# A tryptophan in a loop: building a helical binder for a ferredoxin-like domain

Picture a tryptophan exposed on a loop, with a methionine beside it and acidic residues nearby. It offers a broad aromatic face, but its surroundings also ask for charge. That residue is the landmark of today's site, on the YubB ferredoxin-like domain-containing protein from *Sphingobacterium*. The binder is a 74-residue helical miniprotein.

Target sequence: MELDSLYISIKIEKSRLNEYFSSKPISPNKDDNWSQWWESRQMYSKTTLEIIPSYSQARIREVFDNLLKDQFYGAKEYYDEEKQPWTFAVLNFSENYLEILPMLALLKQLERFVLEGYALIFDWMWGGDTVMAYVDFTAGSVLLETVTESYAVELKRFEEANQGLQTLAEELGAG

Starting binder sequence: GLEEQLKELLDLVKERGASPKEIRAVENIIETLRASGDPNDPLVRYKIRFFYGWQRRKHPEEKEIIDLLEEIIN

In silico complex, binder last:
């Protein structure tokens, strides 16, 4: 099991977030961003990305609820009513790209809701040097970045993700 | 103490052919312990419990590794 952590930090109005959560997960069409991102991944035996898988749950909310319910994931969700960031952290998110792809598809669906932010999937617990996915959100756009190393992530975002995951791990270790 | 037990764990997982990521995980736990200096540090304890769960799920047949982790967790 290769253990990647997930950290999401996006600015989004609460009503828009609720609308997103009520949406059904969908399998997006593969575009140039998906193709360029997939090509940039470092894999032992690289396969062609033909179909982007999606979660089978009826609503996106259910996907995040399932992560919160299973203690193995070490997940925590927070929404700041004043500044409008939604944060979602998972200490033990994925074993491989097959588990990462449906989450990236889900994050792509934020395109029409989110104002700005990022998501980061990386090996935080075990060194934090390798980036499996880095997602950049701007109004009307969700971009899968092709970086593979943590130093290529914007410093302020990387520091926030590290601090958030560390705080969560310390809370769970204390209890 | 705990660092010596973690070094025993590291040797054992290497002997049993653990993946590079599993080996690096144990090394990271040792490094975390050395940086904290406290065997009861919450981050150290969380990482050990997590590695135990990982071994239980992926390698339930590795009784020696699992038994050592159970001893360490106490």
């Amino acid at each position: 099991m290769e253990l990647d952590s997930l950290y999401i930090s996006i600015k989004i109005e609460k009503s828009r977030l609720n609308e997103y959560f009520s949406s059904k997960p969908i399998s997006p069409n593969k575009d140039d961003n998906w193709s360029q991102w997939w090509e940039s991944r470092q894999m032992y035996s690289k396969t062609t990305l033909e179909i982007i898988p999606s979660y089978s749950q009826a609503r996106i909310r259910e996907v995040f609820d399932n992560l919160l319910k299973d203690q193995f994931y070490g997940a925590k969700e927070y929404y700041d009513e004043e500044k409008q960031p939604w944060t979602f952290a998972v200490l033990n998110f994925s074993e491989n790209y097959l588990e990462i792809l449906p989450m990236l598809a889900l994050l792509k669906q934020l395109e029409r809701f989110v104002l700005e932010g990022y998501a980061l999937i990386f090996d935080w617990m075990w060194g934090g040097d390798t980036v499996m996915a880095y997602v950049d959100f701007t109004a009307g756009s969700v971009l899968l970045e092709t970086v593979t190393e943590s130093y290529a992530v914007e410093l302020k975002r990387f520091e926030e993700a590290n601090q958030g995951l560390q705080t969560l791990a310390e809370e769970l270790g204390a209890g | 103490g705990l660092e010596e037990q973690l070094k025993e764990l590291l040797d054992l997982v290497k002997e049993r052919g653990a993946s590079p990521k599993e080996i690096r995980a144990v090394e990271n736990i040792i490094e975390t312990l050395r940086a904290s200096g406290d065997p009861n540090d919450p981050l150290v304890r969380y990482k050990i419990r997590f590695f135990y769960g990982w071994q239980r799920r992926k390698h339930p047949e590795e009784k020696e590794i699992i038994d050592l982790l159970e001893e360490i967790i106490n």

The landmark is the target's Trp126, next to Met125. In the starting model, the binder's second and third helices covered this region. On helix 2, Ala25 lay against Trp126 and Lys21 paired with the target's Glu2. On helix 3, Phe50 and Trp54 also met Trp126, while Tyr46 sat among Leu91, Met125, Ala169 and Leu172. Pro42 rested on Glu170, Gly173 and Ala174, and Lys58 formed a salt bridge with Glu95.

These structures were computed, not measured, and each verdict on binding reflects how a structure prediction model scored that variant's interface. Each trial changed the current lead, meaning the best design up to that point.

## Trial 1: Arg57Leu

The first substitution, Arg57Leu on helix 3, was less likely to bind, by the model, so the starting design remained the current lead. Arg57 had lain against the target's Phe72. Leucine there gave no reliably placed complex. One inference is that the longer, charged arginine suited this partly polar edge better than a short greasy side chain.

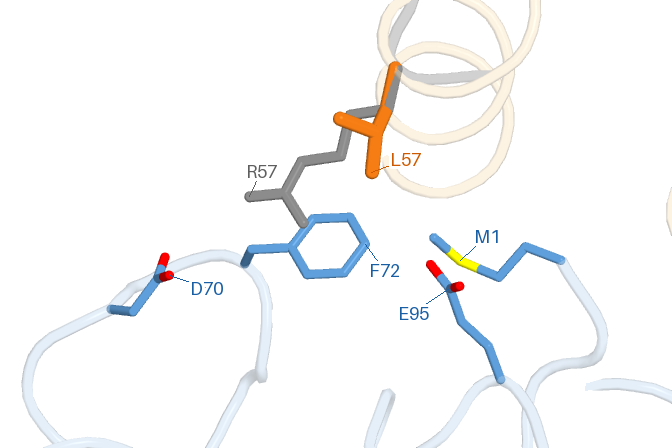
Arg57Leu laid onto the earlier design's pose, with the old side chain in gray, the new one in orange and the target's Met1, Asp70, Phe72 and Glu95 in blue. The close-ups each come from a single predicted structure, whose polar contacts are dashed; some don't hold up in repeat predictions, and the text doesn't count them.

## Trial 2: Arg24Lys

Arg24Lys, on helix 2, scored level with the current lead, which was kept. Arg24 had made no lasting contact with the target, and Lys24 only grazed Trp126. The positive charge was preserved, which probably explains the small effect. Elsewhere, Lys58 lost its salt bridge with the target's Glu95, without a visible penalty.

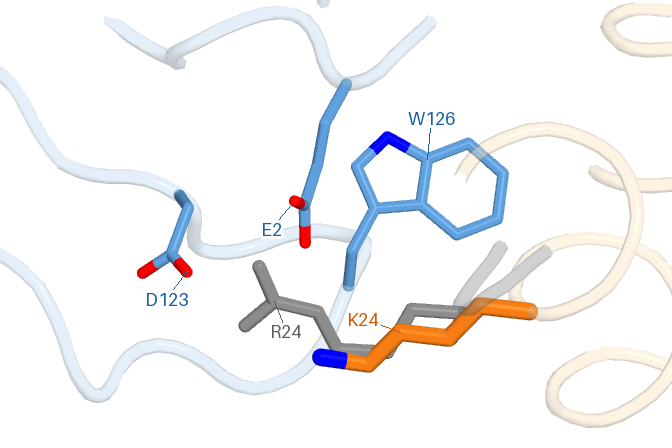
Arg24Lys, shown with the target's Glu2, Asp123 and Trp126.

## Trial 3: Leu43Arg and Tyr46Glu

This pair on helix 3 was disfavored by the calculation, and neither substitution was carried forward. Leu43 had touched the target's Trp124, Ala169 and Glu170 lightly. Tyr46 had been buried more fully against Leu91, Met125, Ala169 and Leu172. The model could not place the double variant with confidence. A charged group facing those nonpolar residues is a plausible cause, but the pair alone could not say which change mattered.

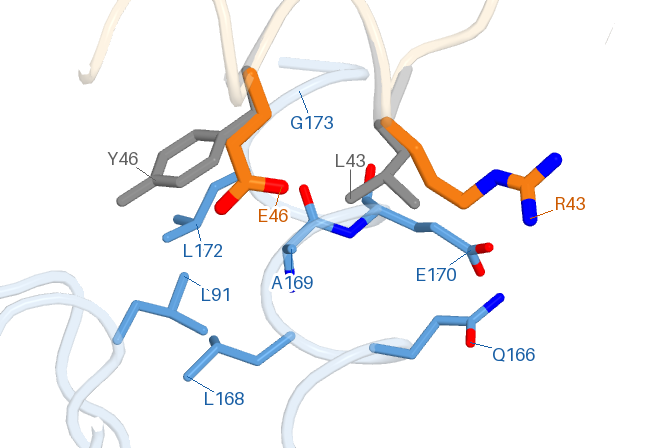
Leu43Arg and Tyr46Glu laid onto the earlier design's pose, near the target's Leu91, Gln166, Ala169, Glu170 and Leu172.

## Trial 4: Tyr46Glu

Tested by itself, Tyr46Glu was again predicted to bind more weakly than the current lead, which stayed as it was. This isolated the tyrosine: its loss was enough to do harm, whatever Leu43Arg had added. Tyr46 had covered Leu91, Met125, Ala169 and Leu172 of the target, and no dependable placement survived with glutamate. The likely reason is that glutamate swaps an aromatic ring for a negative charge in a largely nonpolar pocket.

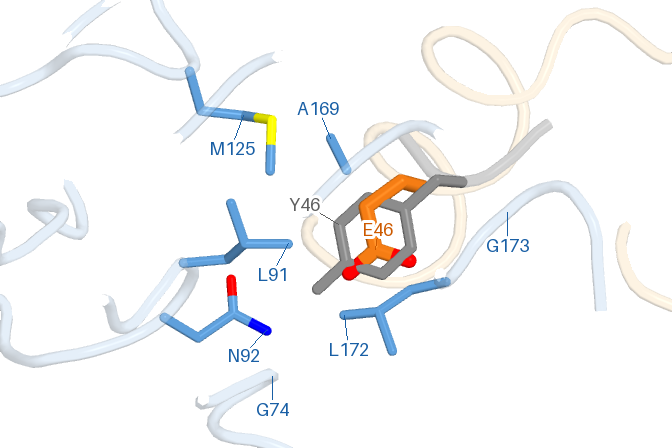
Tyr46Glu, shown with the target's Leu91, Asn92, Met125, Ala169 and Leu172.

## Trial 5: Tyr46Asn and Arg57Ile

Would a neutral side chain do better at position 46? Tyr46Asn, combined with Arg57Ile, scored below the current lead, and both were dropped. The old tyrosine contacts were the same four, and Arg57 had again met the target's Phe72. Neither replacement was placed confidently. Asparagine is small and polar, so it probably could not replace the ring's nonpolar surface, though the share owed to Arg57Ile is unknown.

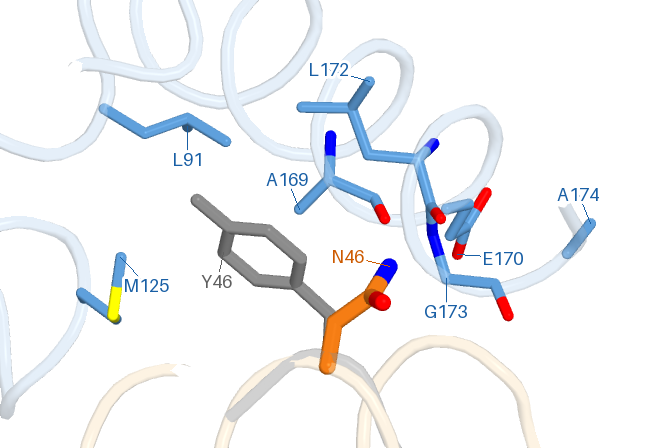
Tyr46Asn laid onto the earlier design's pose, near the target's Leu91, Met125, Ala169, Leu172 and Gly173.

## Trial 6: Lys47Met and Gly53Ile

These two helix 3 substitutions together were predicted to bind much more tightly, and both entered the current lead. Lys47 had lain along the target's Met125, while Met47 touched it only lightly. Gly53 had made no lasting contact, whereas Ile53 reached Phe72. Added nonpolar surface at Phe72 may have helped, but the pair was never separated. Lys21 also gained a salt bridge with Asp123 and contact with Trp126, and Leu43 now met Gln166.

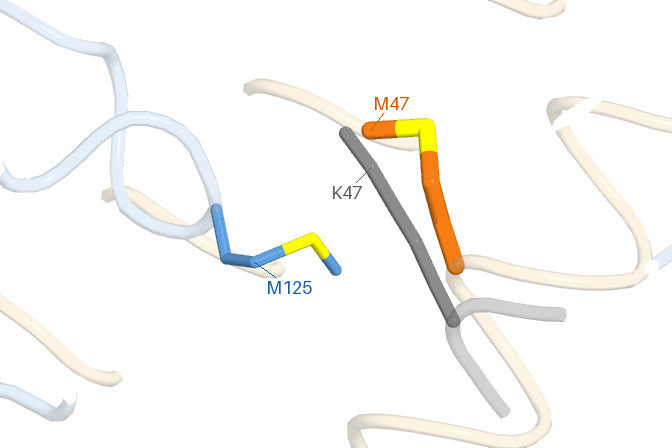
Lys47Met, shown with the target's Met125.

## Trial 7: Lys21Arg, Pro42Val and Lys58Asp

By the model, this trio was much less likely to bind than the new lead, which was retained. Lys21 had bridged to the target's Asp123 and rested on Glu2 and Trp126. Pro42 had covered Glu170, Gly173 and Ala174, and Lys58 had paired with Glu95. None of the replacements could be placed confidently. Lys58Asp set a negative charge where a positive one had faced Glu95, a likely source of repulsion, but the three effects cannot be divided.

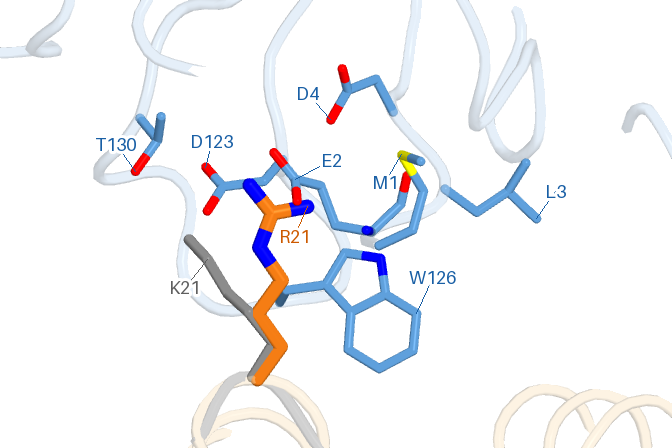
Lys21Arg laid onto the earlier design's pose, near the target's Glu2, Leu3, Asp123 and Trp126.

## Trial 8: Pro20Glu

Pro20Glu, at helix 2, made almost no difference to the score, and the current lead kept its proline. Neither side chain had a lasting contact with the target. The simplest inference is that this position lay outside the working interface.

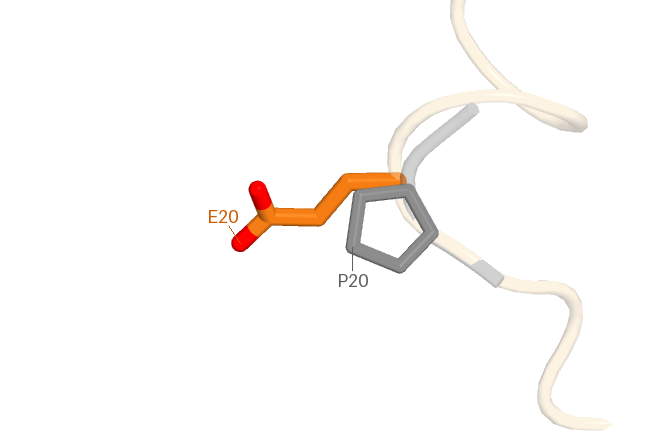
Pro20Glu, with no target residue close enough to be drawn.

## Trial 9: Glu22Arg, Arg45Ile and Tyr46Asp

The calculation strongly disfavored this triple substitution, and the current lead was unchanged. Glu22 had only brushed the target's Trp126. Arg45's side chain had hydrogen-bonded to the backbone of Gly173, and Tyr46 now had a hydrogen bond to Asn92 besides its nonpolar contacts. No confident placement remained. Isoleucine cannot make Arg45's side-chain hydrogen bond, and aspartate lacks tyrosine's ring; either loss could have contributed.

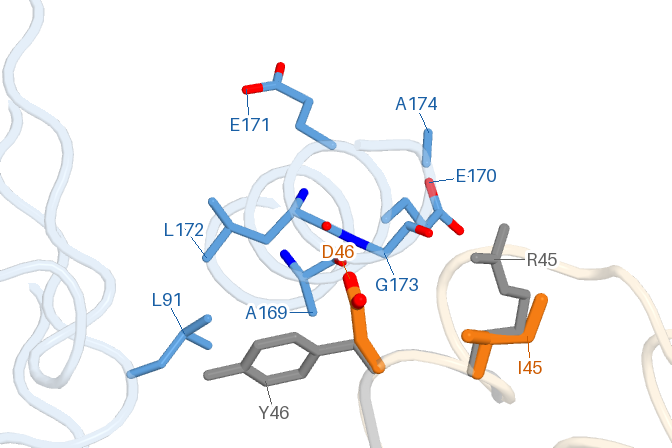
Arg45Ile and Tyr46Asp laid onto the earlier design's pose, near the target's Leu91, Ala169, Glu170, Leu172 and Gly173.

## Trial 10: Ala25Gly

Ala25Gly, a single substitution on helix 2, was predicted to bind more tightly and joined the current lead. Ala25 had lain against the target's Trp126; Gly25 only skimmed Met125 and Trp126. Around it, Asn28 gained contact with Gly127, Phe51 with Trp126, and Trp54 with Glu2, while Lys21 lost its contact with Trp126. The smaller residue may have let neighboring side chains settle better against the loop.

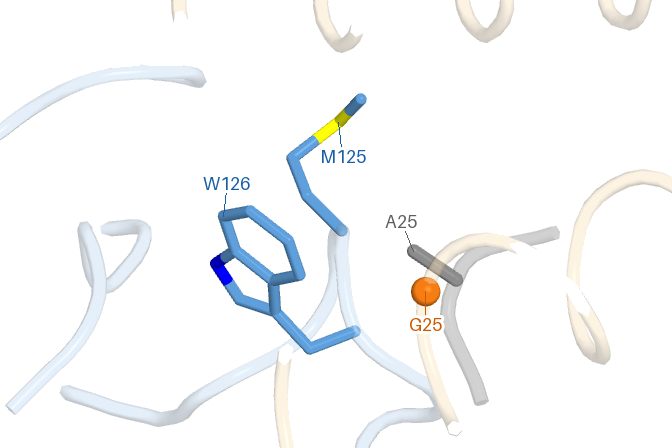
Ala25Gly, shown with the target's Met125 and Trp126.

## Trial 11: Arg24Tyr, Arg49Phe and Phe51Leu

This trio scored far below the current lead, and none of it was kept. Arg24 had touched Trp126, Gly127 and Asp129 of the target, but Tyr24 found no lasting partner. Phe49 could not replace the side-chain hydrogen bond from Arg49 to the backbone of Leu172, while Leu51 still met Trp126. Lost polar contacts are a reasonable suspicion. A new salt bridge between Arg57 and Glu95 did not rescue the score.

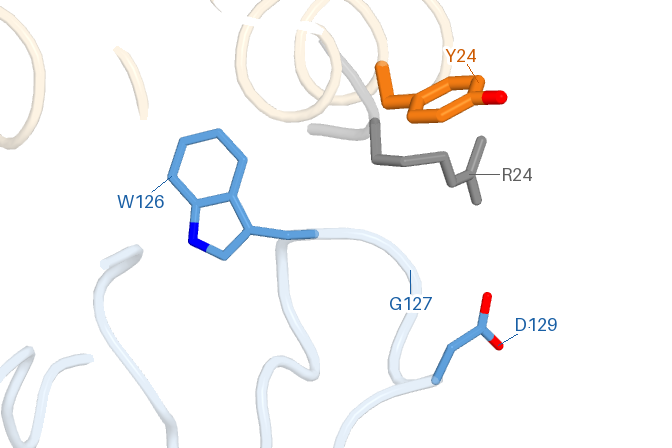
Arg24Tyr, shown with the target's Trp126, Gly127 and Asp129.

## Trial 12: Met47Trp

Met47Trp alone was predicted to bind much more weakly, so methionine stayed in the current lead. Here the contact list pointed the other way. Met47 had rested on the target's Met125, while Trp47 met both Trp124 and Met125, and Lys21 and Leu43 gained contacts too. The contacts therefore do not explain the drop. Tryptophan's bulk may have carried a cost that they do not show.

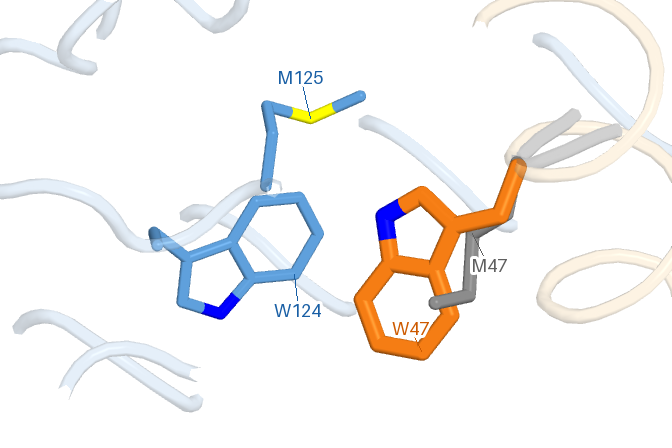
Met47Trp, shown with the target's Trp124 and Met125.

## Trial 13: Ser19Thr, Ile48Leu and Trp54His

These three substitutions together were more likely to bind, by the model, and all became part of the current lead. Thr19 kept the hydrogen bond to the target's Glu2 that Ser19 had made. Position 48 had no lasting contact before or after. Trp54 had covered Glu2, Leu3, Glu95 and Trp126, whereas His54 kept only Trp126. Lys21 regained Trp126, but the contacts do not clearly account for the gain, nor show which substitution produced it.

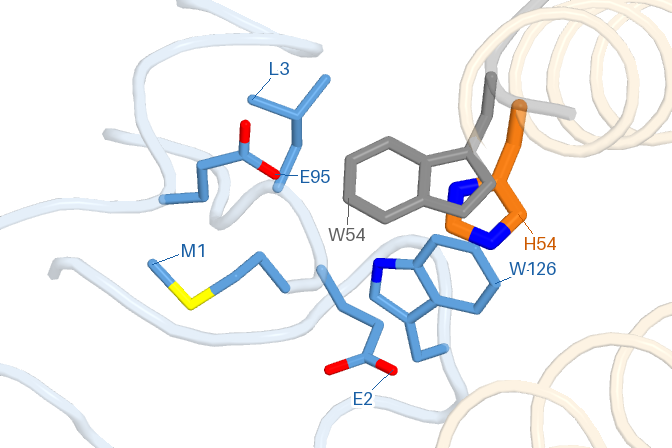
Trp54His, shown with the target's Met1, Glu2, Leu3, Glu95 and Trp126.

## Trial 14: Lys21Leu, Tyr46Ile and Arg57Lys

A large predicted loss followed this combination, and the current lead held. Lys21 had bridged to the target's Asp123, Tyr46 had filled its usual pocket and bonded to Asn92, and Arg57 had lightly touched Leu3 and Phe72. None of the new side chains was confidently placed. Leucine cannot pair with Asp123, and isoleucine, though nonpolar, lacks tyrosine's ring and hydroxyl. Both are plausible contributors, not separate findings.

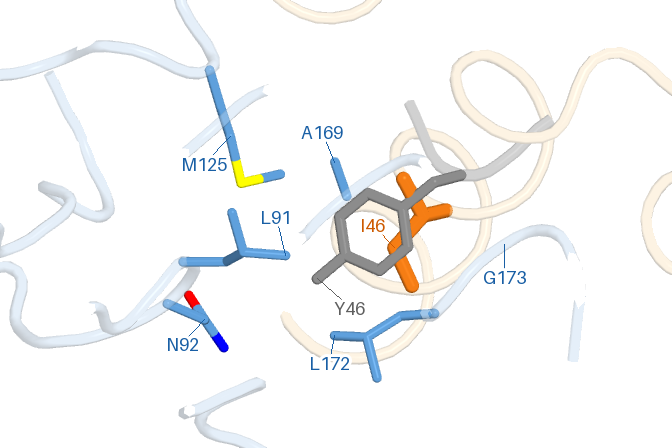
Tyr46Ile, shown with the target's Leu91, Asn92, Met125, Ala169 and Leu172.

## Trial 15: Glu22Arg, Arg45His and Met47Arg

This last trio was also strongly disfavored, leaving the current lead intact. Glu22 had sat close to the target's Glu2, so arginine looked sensible on charge; it only grazed Glu2 and Trp126. His45 kept the hydrogen bond to the backbone of Gly173. Arg47 lay on Trp124, while Thr19 lost its bond to Glu2. Charge at a position previously held by methionine may have hurt, but the trio was not dissected.

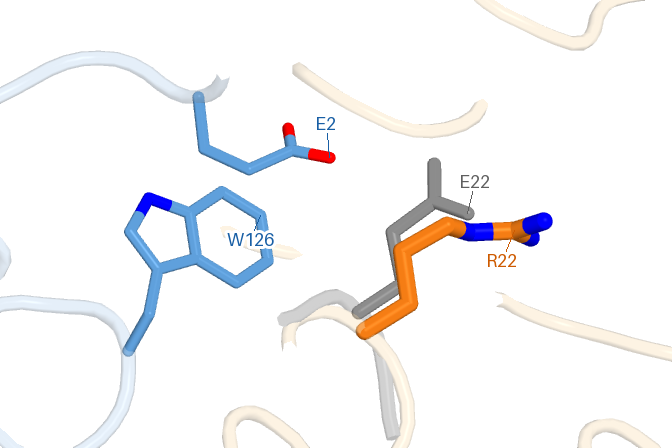
Glu22Arg, shown with the target's Glu2 and Trp126.

## The design that remained

The overall best was the lead from trial 13, carrying Ser19Thr, Ala25Gly, Lys47Met, Ile48Leu, Gly53Ile and Trp54His. It was predicted to bind far more tightly than the starting design, with a confidently modelled interface.

Final binder sequence: GLEEQLKELLDLVKERGATPKEIRGVENIIETLRASGDPNDPLVRYMLRFFYIHQRRKHPEEKEIIDLLEEIIN

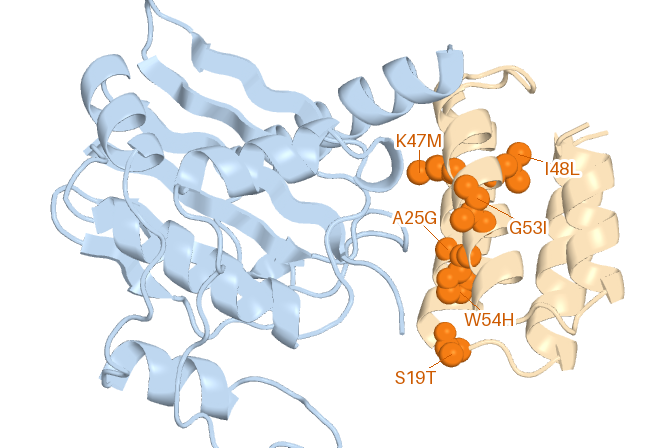
The whole final complex, with the target in pale blue, the binder in pale orange and the side chains that differ from the start as orange spheres.

## What this target wants from a binder

The predictions most clearly favor an aromatic tyrosine at position 46, against the target's Leu91, Met125, Ala169 and Leu172. Glutamate failed there alone; asparagine, aspartate and isoleucine failed in company.

Around Trp126, they favor a small residue at position 25, with Phe50, Phe51 and His54 nearby. Histidine's own merit remains untested. At position 47, methionine is the safer choice: tryptophan alone did badly, and arginine did badly within a trio.

For charge, the model points to lysine at 21 facing Asp123 and lysine at 58 facing Glu95, though neither was tested alone. Arg45 and Arg49 reach the backbone of Gly173 and Leu172, and are worth keeping on similar, tentative grounds. Pro42, against Glu170, Gly173 and Ala174, also belongs on the cautious list.

What to avoid is charge in the Tyr46 pocket, extra bulk at 47, and the assumption that more contacts always mean a better predicted binder.